The target is the UPF0122 protein GX760_00130 from Erysipelothrix sp., possibly a single domain of it.

Target sequence: MLQNNTYFNNLLAWYGTLLTDKQAEIMQSYYEDDLSISEIADNNGVSRAAVHDTLKRAQDILEHYENTLKMVSKFEQRQKYYSKLMDLDIIEVSDIVKRLEEIE

Starting antibody Fv, numbered sequentially along its heavy (H:) and light (L:) chains: VH: QVQLLESGGGLVQPGGSLRLSCAASGFTFSRSIMSWVRQAPGKGLEWVSGIDDDGSNTYYADSVKGRFTISRDNSKNTLYLQMNSLRAEDTAVYYCARERGFRRTGSALAYWGQGTLVTVSS VL: QSVLTQPPSASGTPGQRVTISCSGSSSNIGSSHVSWYQQLPGTAPKLLIYKNSIRKSGVPDRFSGSKSGTSASLAISGLQSEDEADYYCSAVDKSSGIHVFGGGTKLTVL

Co-folded model of the target and the binder:
Amino acid sequence: MLQNNTYFNNLLAWYGTLLTDKQAEIMQSYYEDDLSISEIADNNGVSRAAVHDTLKRAQDILEHYENTLKMVSKFEQRQKYYSKLMDLDIIEVSDIVKRLEEIE
Amino acid sequence: QVQLLESGGGLVQPGGSLRLSCAASGFTFSRSIMSWVRQAPGKGLEWVSGIDDDGSNTYYADSVKGRFTISRDNSKNTLYLQMNSLRAEDTAVYYCARERGFRRTGSALAYWGQGTLVTVSS
Amino acid sequence: QSVLTQPPSASGTPGQRVTISCSGSSSNIGSSHVSWYQQLPGTAPKLLIYKNSIRKSGVPDRFSGSKSGTSASLAISGLQSEDEADYYCSAVDKSSGIHVFGGGTKLTVL
């Protein structure tokens, strides 16, 4: 299943360090840099089929991590609460939110 | 769809203070490395400051160290630059920029805002 | 005062090939990838080349980048009038973790 660039860019932002360097670079080239499979193949000295296979494997890995760990979805939910806490405009609360964001 | 919009520029006297903001959208701001880059009128680009995705590390050019503070609010997708003890040489267009990728590679500033003008004049 | 050294200007006529050099040190270009930025008059800079030689999406293939040792080069073949702009090289200084820029090269298309 092909997913939009925003979805996989979010997964890369959270889980990309768990990919091999090659997988991460090809995924970034495709989803963040908006390069074509042919351009990525040329830049990396590999076939278009090899690029497609790498993208598919990396997509499956990233989706597996999110389905299991749900770090992206849980973070998005926490951000809603952080925003509400910041809107209280209480210095002590805002300081605590800042510290929470440092451990995210 | 990446968008960066700077605001908060204006005219300020030497020794004064100003806070710049950069509103971000279209990407995972909380996992992105951000920078401020400035350009004095008729001059080249000068990198000013940078901040890691979680805010744990900040970096400054020697020309601004001790006077400027970079910060971020990941719940509001906003980058800040607090500028204190402003000098005439700080007059510039200030750009917000996002580094390519999801880890500190140190290579490219892939996305830039339109900039906000800061004029420091007596 | 720029850390990376570029010629202040370059010129060519339409159809020609122009190169812009960028000289640094072992702590920046020698240890890190080079990026190139194009700044058209009155606009924000935009990324042109990253990772020494990779063109950003939408950049024509007549733009190319290369790196050798502590030096980098941007080449523009088939020069066109819309290529008239300022060009900046950049790298990260590995010892300090900061970005450094060249002084910029003003390209004039004659």
């Amino acid at each position: 299943m092909l997913q939009n660039n925003t979805y996989f860019n979010n997964l890369l932002a959270w889980y990309g360090t768990l990919l091999t360097d090659k997988q991460a670079e090809i995924m970034q080239s495709y989803y963040e840099d908006d390069l074509s499979i042919s351009e990525i193949a040329d830049n990396n000295g590999v076939s278009r089929a090899a690029v497609h296979d790498t993208l598919k494997r990396a997509q499956d890995i990233l989706e597996h991590y999110e389905n299991t760990l749900k770090m992206v979805s849980k973070f998005e939910q926490r951000q809603k609460y952080y925003s509400k806490l910041m809107d209280l405009d209480i210095i002590e609360v805002s300081d605590i939110v800042k510290r929470l964001e440092e451990i995210e | 769809q990446v968008q960066l919009l700077e605001s908060g520029g204006g005219l300020v006297q030497p020794g004064g203070s100003l806070r710049l903001s950069c509103a971000a959208s279209g990407f995972t701001f909380s996992r992105s490395i951000m920078s401020w880059v400035r350009q004095a009128p008729g001059k080249g680009l000068e990198w000013v400051s940078g901040i890691d995705d979680d805010g744990s590390n900040t970096y400054y050019a020697d020309s601004v160290k001790g006077r400027f503070t970079i910060s971020r609010d990941n719940s509001k997708n906003t980058l800040y630059l607090q500028m204190n003890s402003l000098r005439a040489e700080d007059t510039a267009v200030y750009y917000c920029a996002r580094e390519r990728g999801f880890r500190r590679t140190g290579s490219a500033l892939a996305y830039w805002g339109q900039g906000t003008l800061v004029t420091v004049s007596s | 005062q720029s850390v990376l050294t570029q010629p202040p200007s370059a010129s060519g006529t339409p159809g020609q090939r122009v190169t812009i050099s960028c000289s640094g040190s072992s702590s920046n270009i020698g240890s890190s990838h080079v990026s190139w930025y194009q700044q058209l008059p009155g606009t924000a800079p935009k990324l042109l080349i990253y990772k020494n030689s990779i063109r950003k999406s939408g950049v024509p293939d007549r733009f190319s980048g290369s790196k050798s040792g502590t030096s980098a080069s941007l080449a523009i073949s088939g020069l066109q009038s819309e290529d008239e702009a300022d060009y900046y090289c950049s790298a990260v200084d590995k010892s300090s973790g900061i970005h450094v820029f060249g002084g910029g090269t003003k390209l004039t298309v004659l």

All structures and binding effects described here are computed, not measured.

The first variant carries H:R100N, and predicted affinity falls sharply. In the starting template, H:Arg100 of CDR-H3 forms salt bridges with the target's helical residues Glu25 and Asp33. Asparagine is shorter and neutral, so it probably cannot serve both carboxylates, and the variant cannot be placed reliably on the target.

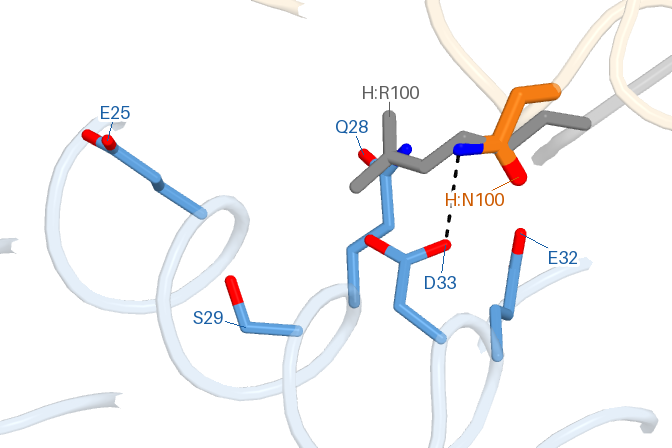
H:R100N near target Glu25 and Asp33, with the old side chain in gray, the new one in orange and target residues in blue. Only one of the repeated predictions is pictured each time, with dashes for its possible hydrogen bonds; only those that persist from model to model count as bonds in the text.

H:R103D, also in CDR-H3, is predicted to be severely damaging. H:Arg103 pairs with target Asp21, and the substitution would turn that attraction into repulsion. No dependable model of the complex emerges, which is consistent with a poor fit between added negative charge and an acidic surface.

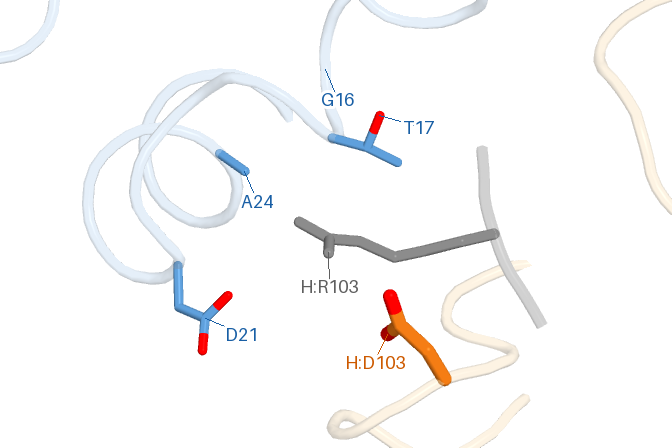
H:R103D laid onto the template's pose, near target Thr17 and Asp21.

With H:R31N/H:F102D/L:S57R, predicted affinity drops steeply. In the template, H:Arg31 of CDR-H1 lies against target Ala13 and Trp14 and hydrogen-bonds to the Ala13 backbone. H:Phe102 covers target Leu12, Gly16, Thr17, Ala24 and Gln28, while L:Ser57 of CDR-L2 bonds to the backbone of target Asp34. Burying an aspartate in place of the phenyl ring is plausibly costly, but the variant's pose is uncertain and the blame cannot be divided.

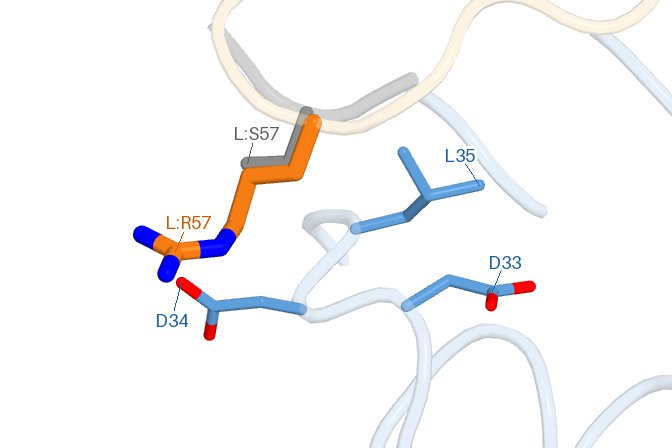
L:S57R laid onto the template's pose, near target Asp33, Asp34 and Leu35.

The combination H:R31K/H:F102Y/H:R103Y/L:G97Y brings a large fall in predicted affinity. The first two substitutions preserve positive charge and aromatic character, and L:Gly97 of CDR-L3 has no lasting target contact to lose. H:R103Y removes the charge that pairs with target Asp21, making it a reasonable suspect, though no trustworthy pose is available to confirm this.

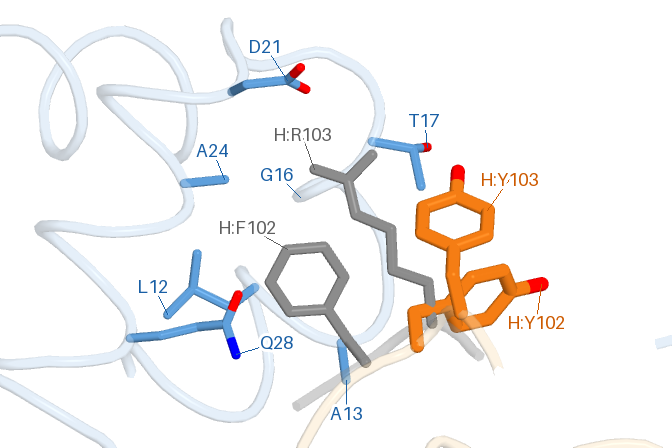
H:F102Y/H:R103Y laid onto the template's pose, near target Leu12, Thr17, Asp21 and Gln28.

H:L109P lowers predicted affinity and leaves the binding mode unresolved. H:Leu109 makes no persistent contact with the target, so the effect is presumably indirect. Proline restricts the backbone and lacks an amide hydrogen, and here it may disturb the CDR-H3 shape that presents the contacting residues.

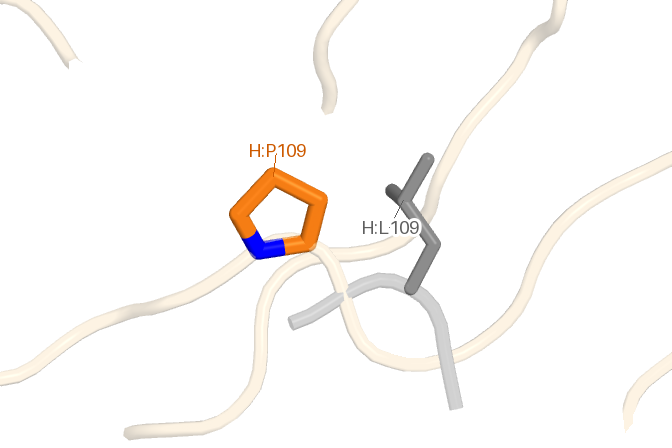
H:L109P, with no target residue near enough to be drawn.

Next comes H:R31K/L:K56L, which is predicted to be very damaging. Lysine at H:31 gives up the guanidinium group beside target Ala13 and Trp14, and leucine removes a CDR-L2 charge that only grazes target Leu35. These modest changes do not explain why the model fails to settle on a pose.

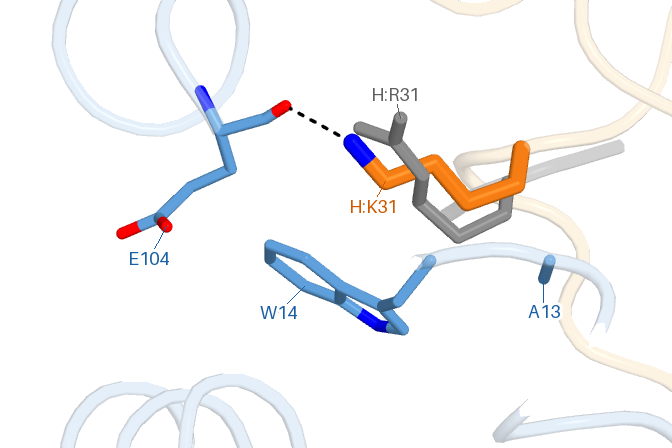
H:R31K near target Ala13, Trp14 and Glu104.

H:T28I/H:R31K/H:G106P is predicted to be tolerated, with essentially no change, and the starting template stays. In CDR-H1, H:Ile28 loses the threonine's hydrogen bond to target Asn10 but rests against Asn10 and Ala13. H:Lys31 still packs against target Ala13 and Trp14, without the backbone bond, and H:Pro106 stays clear of the target. In the framework, H:Ser75 loses its bonds to target Glu101, while H:Asp73 escapes that residue's like charge. Gains and losses may cancel.

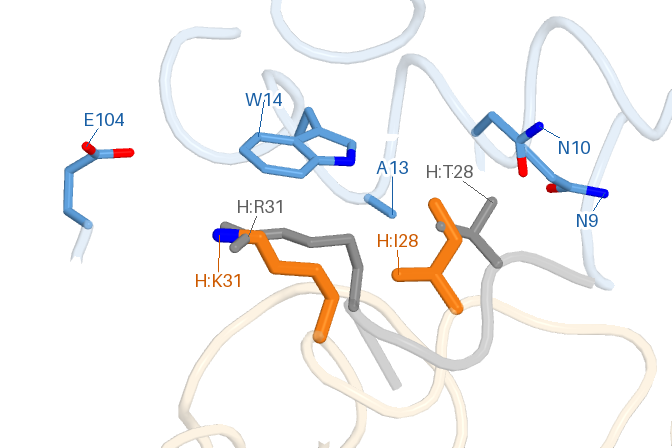
H:T28I/H:R31K near target Asn10, Ala13 and Trp14.

Predicted affinity falls a long way with H:T28K/L:Y50F/L:I54E, and no credible pose is found. The substitutions put a charge beside target Ala13, delete the hydroxyl through which framework residue L:Tyr50 bonds to target Asp33, and replace the CDR-L2 isoleucine lying against target Asn43 with an acid. Any of these could contribute.

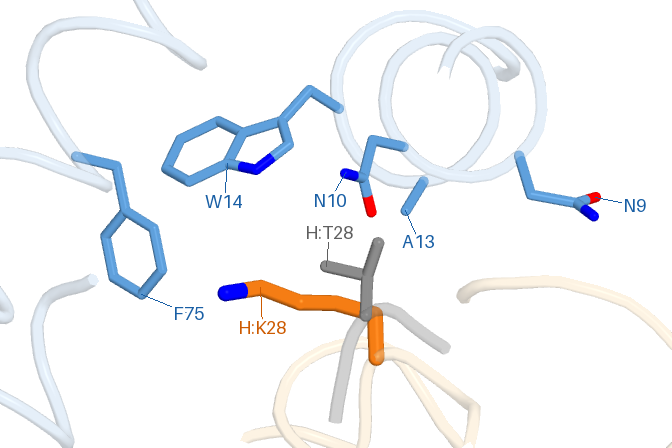
H:T28K near target Asn10, Ala13 and Trp14.

With H:S30I, predicted affinity rises. H:Ser30 of CDR-H1 touches target Phe75; isoleucine keeps that contact and also reaches the target's C-terminal Glu104. A branched hydrocarbon probably makes a better neighbour for the aromatic ring than a small hydroxyl does. This variant becomes the template.

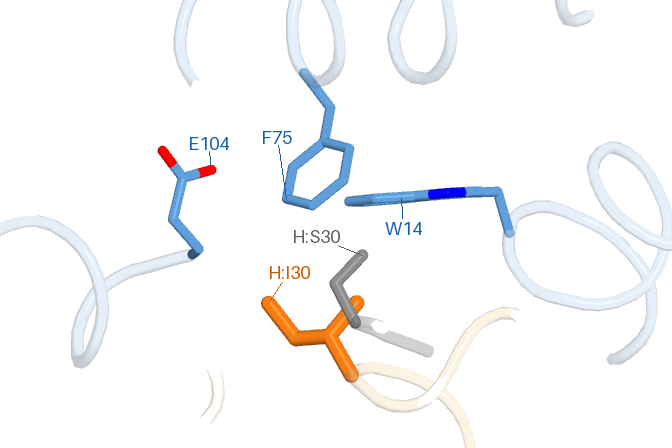
H:S30I near target Trp14, Phe75 and Glu104.

H:T28W/H:I30M/L:K51N/L:S57H is predicted to be damaging. H:Trp28 keeps a hydrogen bond to target Asn10 and extends to Phe75, H:Met30 touches Trp14 as well as Phe75 and Glu104, and L:His57 preserves the contacts with Asp34. However, the salt bridge from L:Lys51 in CDR-L2 to target Glu25 becomes a neutral hydrogen bond. H:Arg31 also leaves target Trp14, and H:Gly101 loses its backbone bond to Glu32. The added packing apparently does not repay these losses.

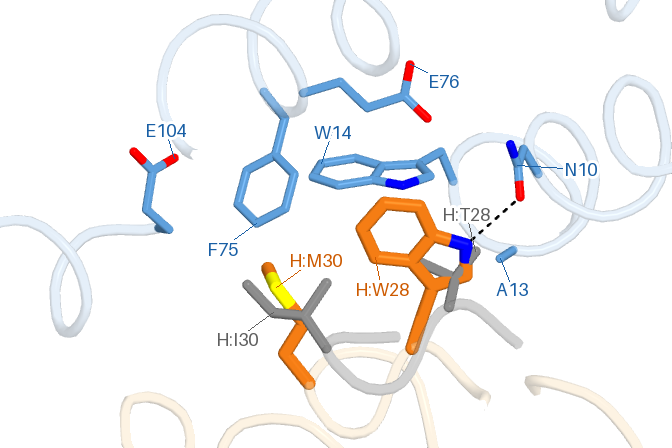
H:T28W/H:I30M near target Asn10, Trp14, Phe75 and Glu104.

H:R31K/H:F102Y/L:G97N is predicted to be advantageous, and all three substitutions enter the template. H:Lys31 retains the packing against target Ala13 and Trp14 but drops the backbone bond. H:Tyr102 leaves the phenylalanine's broad patch for target Ala13, and L:Asn97 has no regular partner on the target. These sparser contacts do not account for the gain. They accompany a useful lesson, though: H:R31K and H:F102Y both appeared in a much poorer variant, so a failed combination need not condemn its parts.

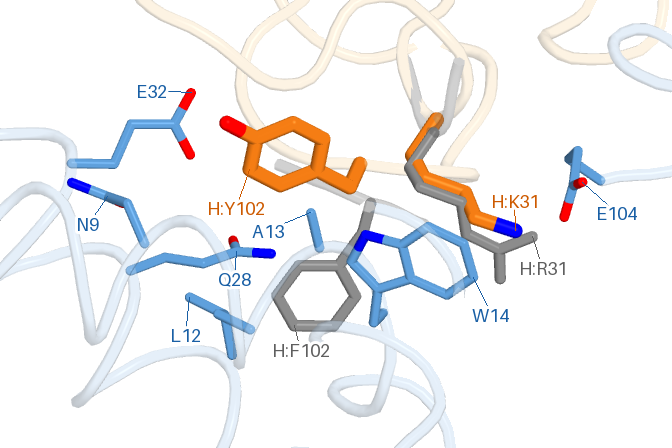
H:F102Y/H:R31K near target Ala13, Trp14 and Gln28.

Predicted affinity rises with H:T28I/H:T105P/H:A110K/L:I98R, which is carried forward whole. H:Ile28 trades a hydrogen bond for packing across target Asn10, Ala13 and Trp14. In CDR-H3, where H:Ala110 made no sustained contact, lysine forms a salt bridge with target Asp33 and bonds to the Glu32 backbone. Neighbouring H:Tyr111 shifts its own bond from that backbone to the Glu32 side chain. H:Pro105 and L:Arg98 do not engage the target. Both the new packing and the new charge suit their surroundings, but neither is tested alone.

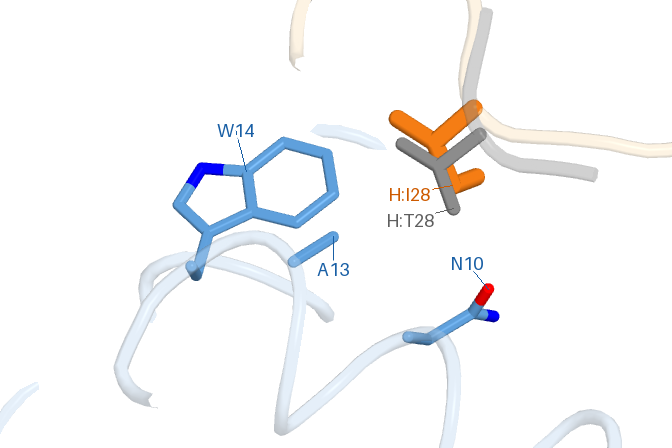
H:T28I near target Asn10, Ala13 and Trp14.

The single substitution H:I30F reduces predicted affinity. Phenylalanine touches the same target residues as isoleucine does in the current template: Trp14, Phe75 and Glu104. Around it, however, H:Ile28 loses target Trp14, H:Lys31 loses a bond to the Glu104 backbone, and H:Asp73 parts from Lys98. The rigid ring may be too bulky, suggesting that this site prefers a medium-sized hydrophobic group.

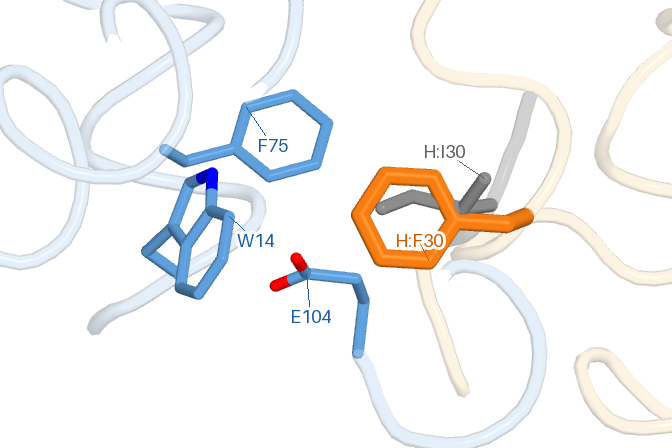
H:I30F near target Trp14, Phe75 and Glu104.

For H:R100Y/H:G101N/H:Y102W, the fall in predicted affinity is large. Tyrosine cannot reproduce the salt bridges from H:Arg100 to target Glu25 and Asp33. The other substitutions add a side chain to the glycine whose backbone bonds to target Glu32 and enlarge the ring beside Ala13. The resulting pose is too uncertain to interpret, although the lost charge echoes H:R100N.

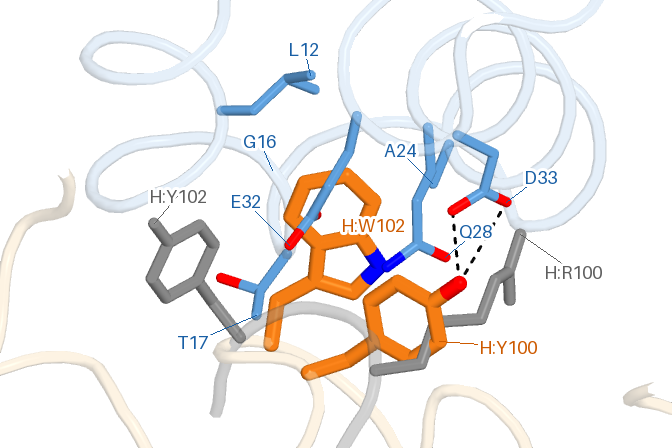
H:R100Y/H:Y102W near target Thr17, Gln28, Glu32 and Asp33.

H:I28V/H:R100K/H:R103H/H:Y111H is predicted to be highly damaging. H:Lys100 keeps the salt bridge to target Glu25 and bonds to Gln28, but misses Asp33. In the template, H:Arg103 now bonds to the backbone of target Trp14 and lies against Thr17; histidine merely brushes Ala13. H:His111 touches target Glu32 without the tyrosine's hydrogen bond, and the smaller H:Val28 no longer reaches Trp14. New light-chain interactions with target Asp21 and Glu25 seem insufficient to compensate.

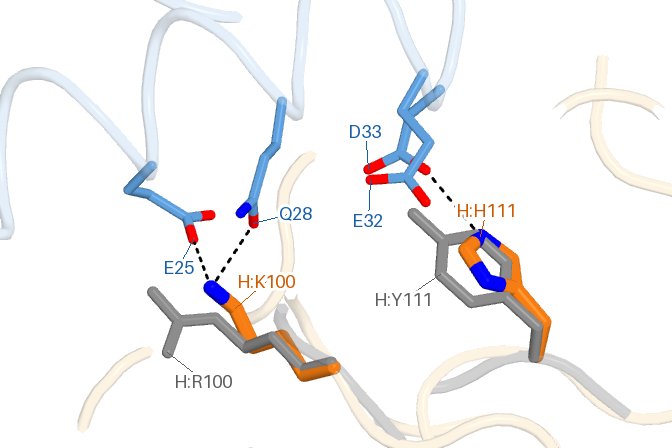
H:R100K/H:Y111H near target Glu25, Gln28, Glu32 and Asp33, with the template laid onto the variant's pose.

H:I28V/H:R100H/H:G101M/H:Y111R cuts predicted affinity heavily. H:His100 rests against target Gln28 and makes neither salt bridge. H:Met101 touches target Ala13 but loses the backbone bond to Glu32, and H:Val28 again falls short of Trp14. H:Arg111 hardly meets target Glu32, so an opposite charge is evidently not enough without suitable geometry. H:Arg103 and H:Lys110 also lose their bonds to the target backbone, suggesting a wider disturbance of CDR-H3.

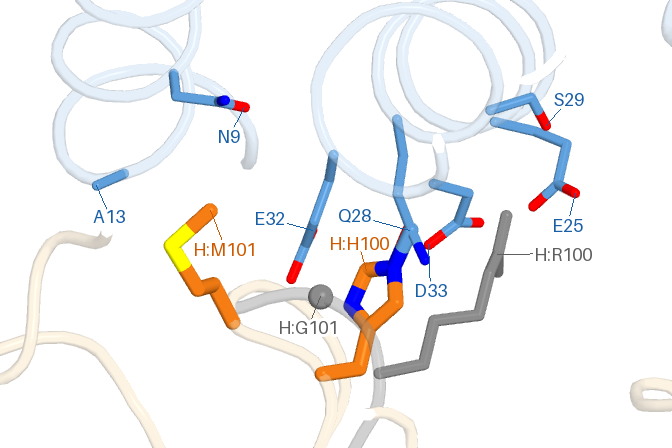
H:R100H/H:G101M near target Ala13, Glu25, Gln28, Glu32 and Asp33.

The charge-preserving pair H:R100K/H:R104K makes predicted affinity fall markedly. Once more, H:Lys100 pairs with target Glu25 but not Asp33. H:Lys104 loses the arginine's contact with target Thr17, and framework contacts with Lys98 and Glu101 disappear. The two substitutions are not separated, but arginine's broad guanidinium group probably spans two carboxylates in a way that lysine's single amino group does not.

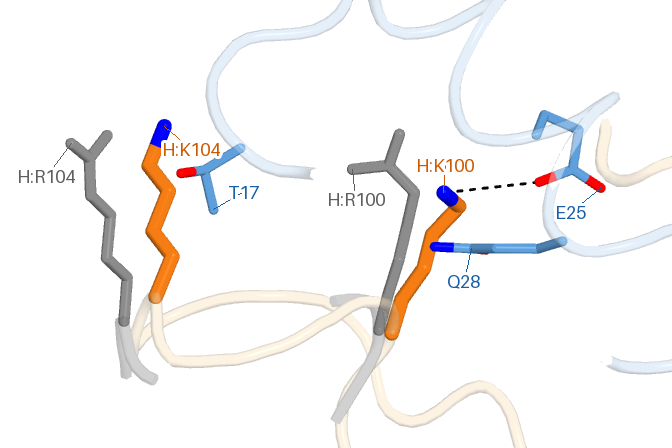
H:R100K/H:R104K near target Thr17, Glu25 and Gln28, with the template laid onto the variant's pose.

H:S32A/L:K56L raises predicted affinity, and both substitutions are kept. L:Leu56 settles against target Asp33, whereas the lysine had no stable contact in this template. H:Ala32 in CDR-H1, like the serine before it, does not engage the target. Elsewhere, H:Ser75 gains packing against target Val97 and H:Tyr111 against Glu32. A snugger fit may explain the gain, though neither substitution can claim it alone. H:Lys31 and L:Leu56 fared badly together in the starting sequence, so their effect appears to depend on context.

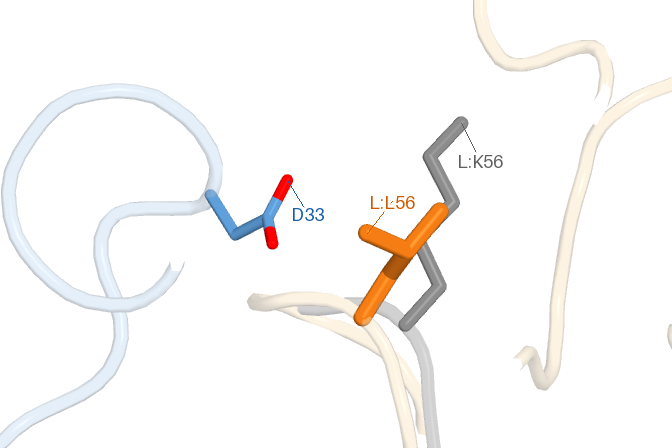
L:K56L near target Asp33.

This variant is the best design overall, with a confidently modelled interface and predicted affinity far above that of the start. It carries H:T28I/H:S30I/H:R31K/H:S32A/H:F102Y/H:T105P/H:A110K and L:K56L/L:G97N/L:I98R.

Final sequence: VH: QVQLLESGGGLVQPGGSLRLSCAASGFIFIKAIMSWVRQAPGKGLEWVSGIDDDGSNTYYADSVKGRFTISRDNSKNTLYLQMNSLRAEDTAVYYCARERGYRRPGSALKYWGQGTLVTVSS VL: QSVLTQPPSASGTPGQRVTISCSGSSSNIGSSHVSWYQQLPGTAPKLLIYKNSIRLSGVPDRFSGSKSGTSASLAISGLQSEDEADYYCSAVDKSSNRHVFGGGTKLTVL

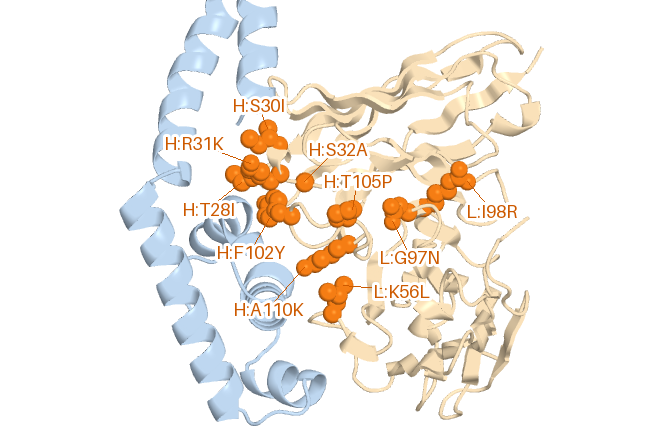
The whole final complex, with the target in pale blue, the binder in pale orange and side chains that differ from the start as orange spheres.

The predictions favor a binder that meets the target's acidic Glu25, Glu32 and Asp33 with well-placed positive charges and hydrogen bonds. Arginine at H:100 has the strongest support, since it spans Glu25 and Asp33 and every variant replacing it is predicted to bind much more weakly. H:Arg98, H:Lys110 and L:Lys51 add salt bridges, while the H:Gly101 backbone, H:Tyr111 and L:Tyr50 supply hydrogen bonds. Arginine is also favored at H:103, lying finally against target Trp14 and Thr17.

Around target Ala13, Trp14 and Phe75, the models favor moderate nonpolar bulk: isoleucine at H:30, which is supported by single substitutions, together with isoleucine at H:28, the lysine chain at H:31 and an aromatic ring at H:102. At the edges, L:Ile54, L:Leu56 and L:Ser57 meet target Asn43, Asp33 and Asp34, and the heavy-chain framework from H:73 to H:75 rests on Val97, Lys98 and Glu101.

The predictions argue against acidic replacements in the contacting part of CDR-H3, trading its arginines even for lysine, phenylalanine at H:30 and proline at H:109. Proline at H:105 and H:106 appears in advantageous and tolerated variants respectively, so that last warning concerns one position and not the whole loop.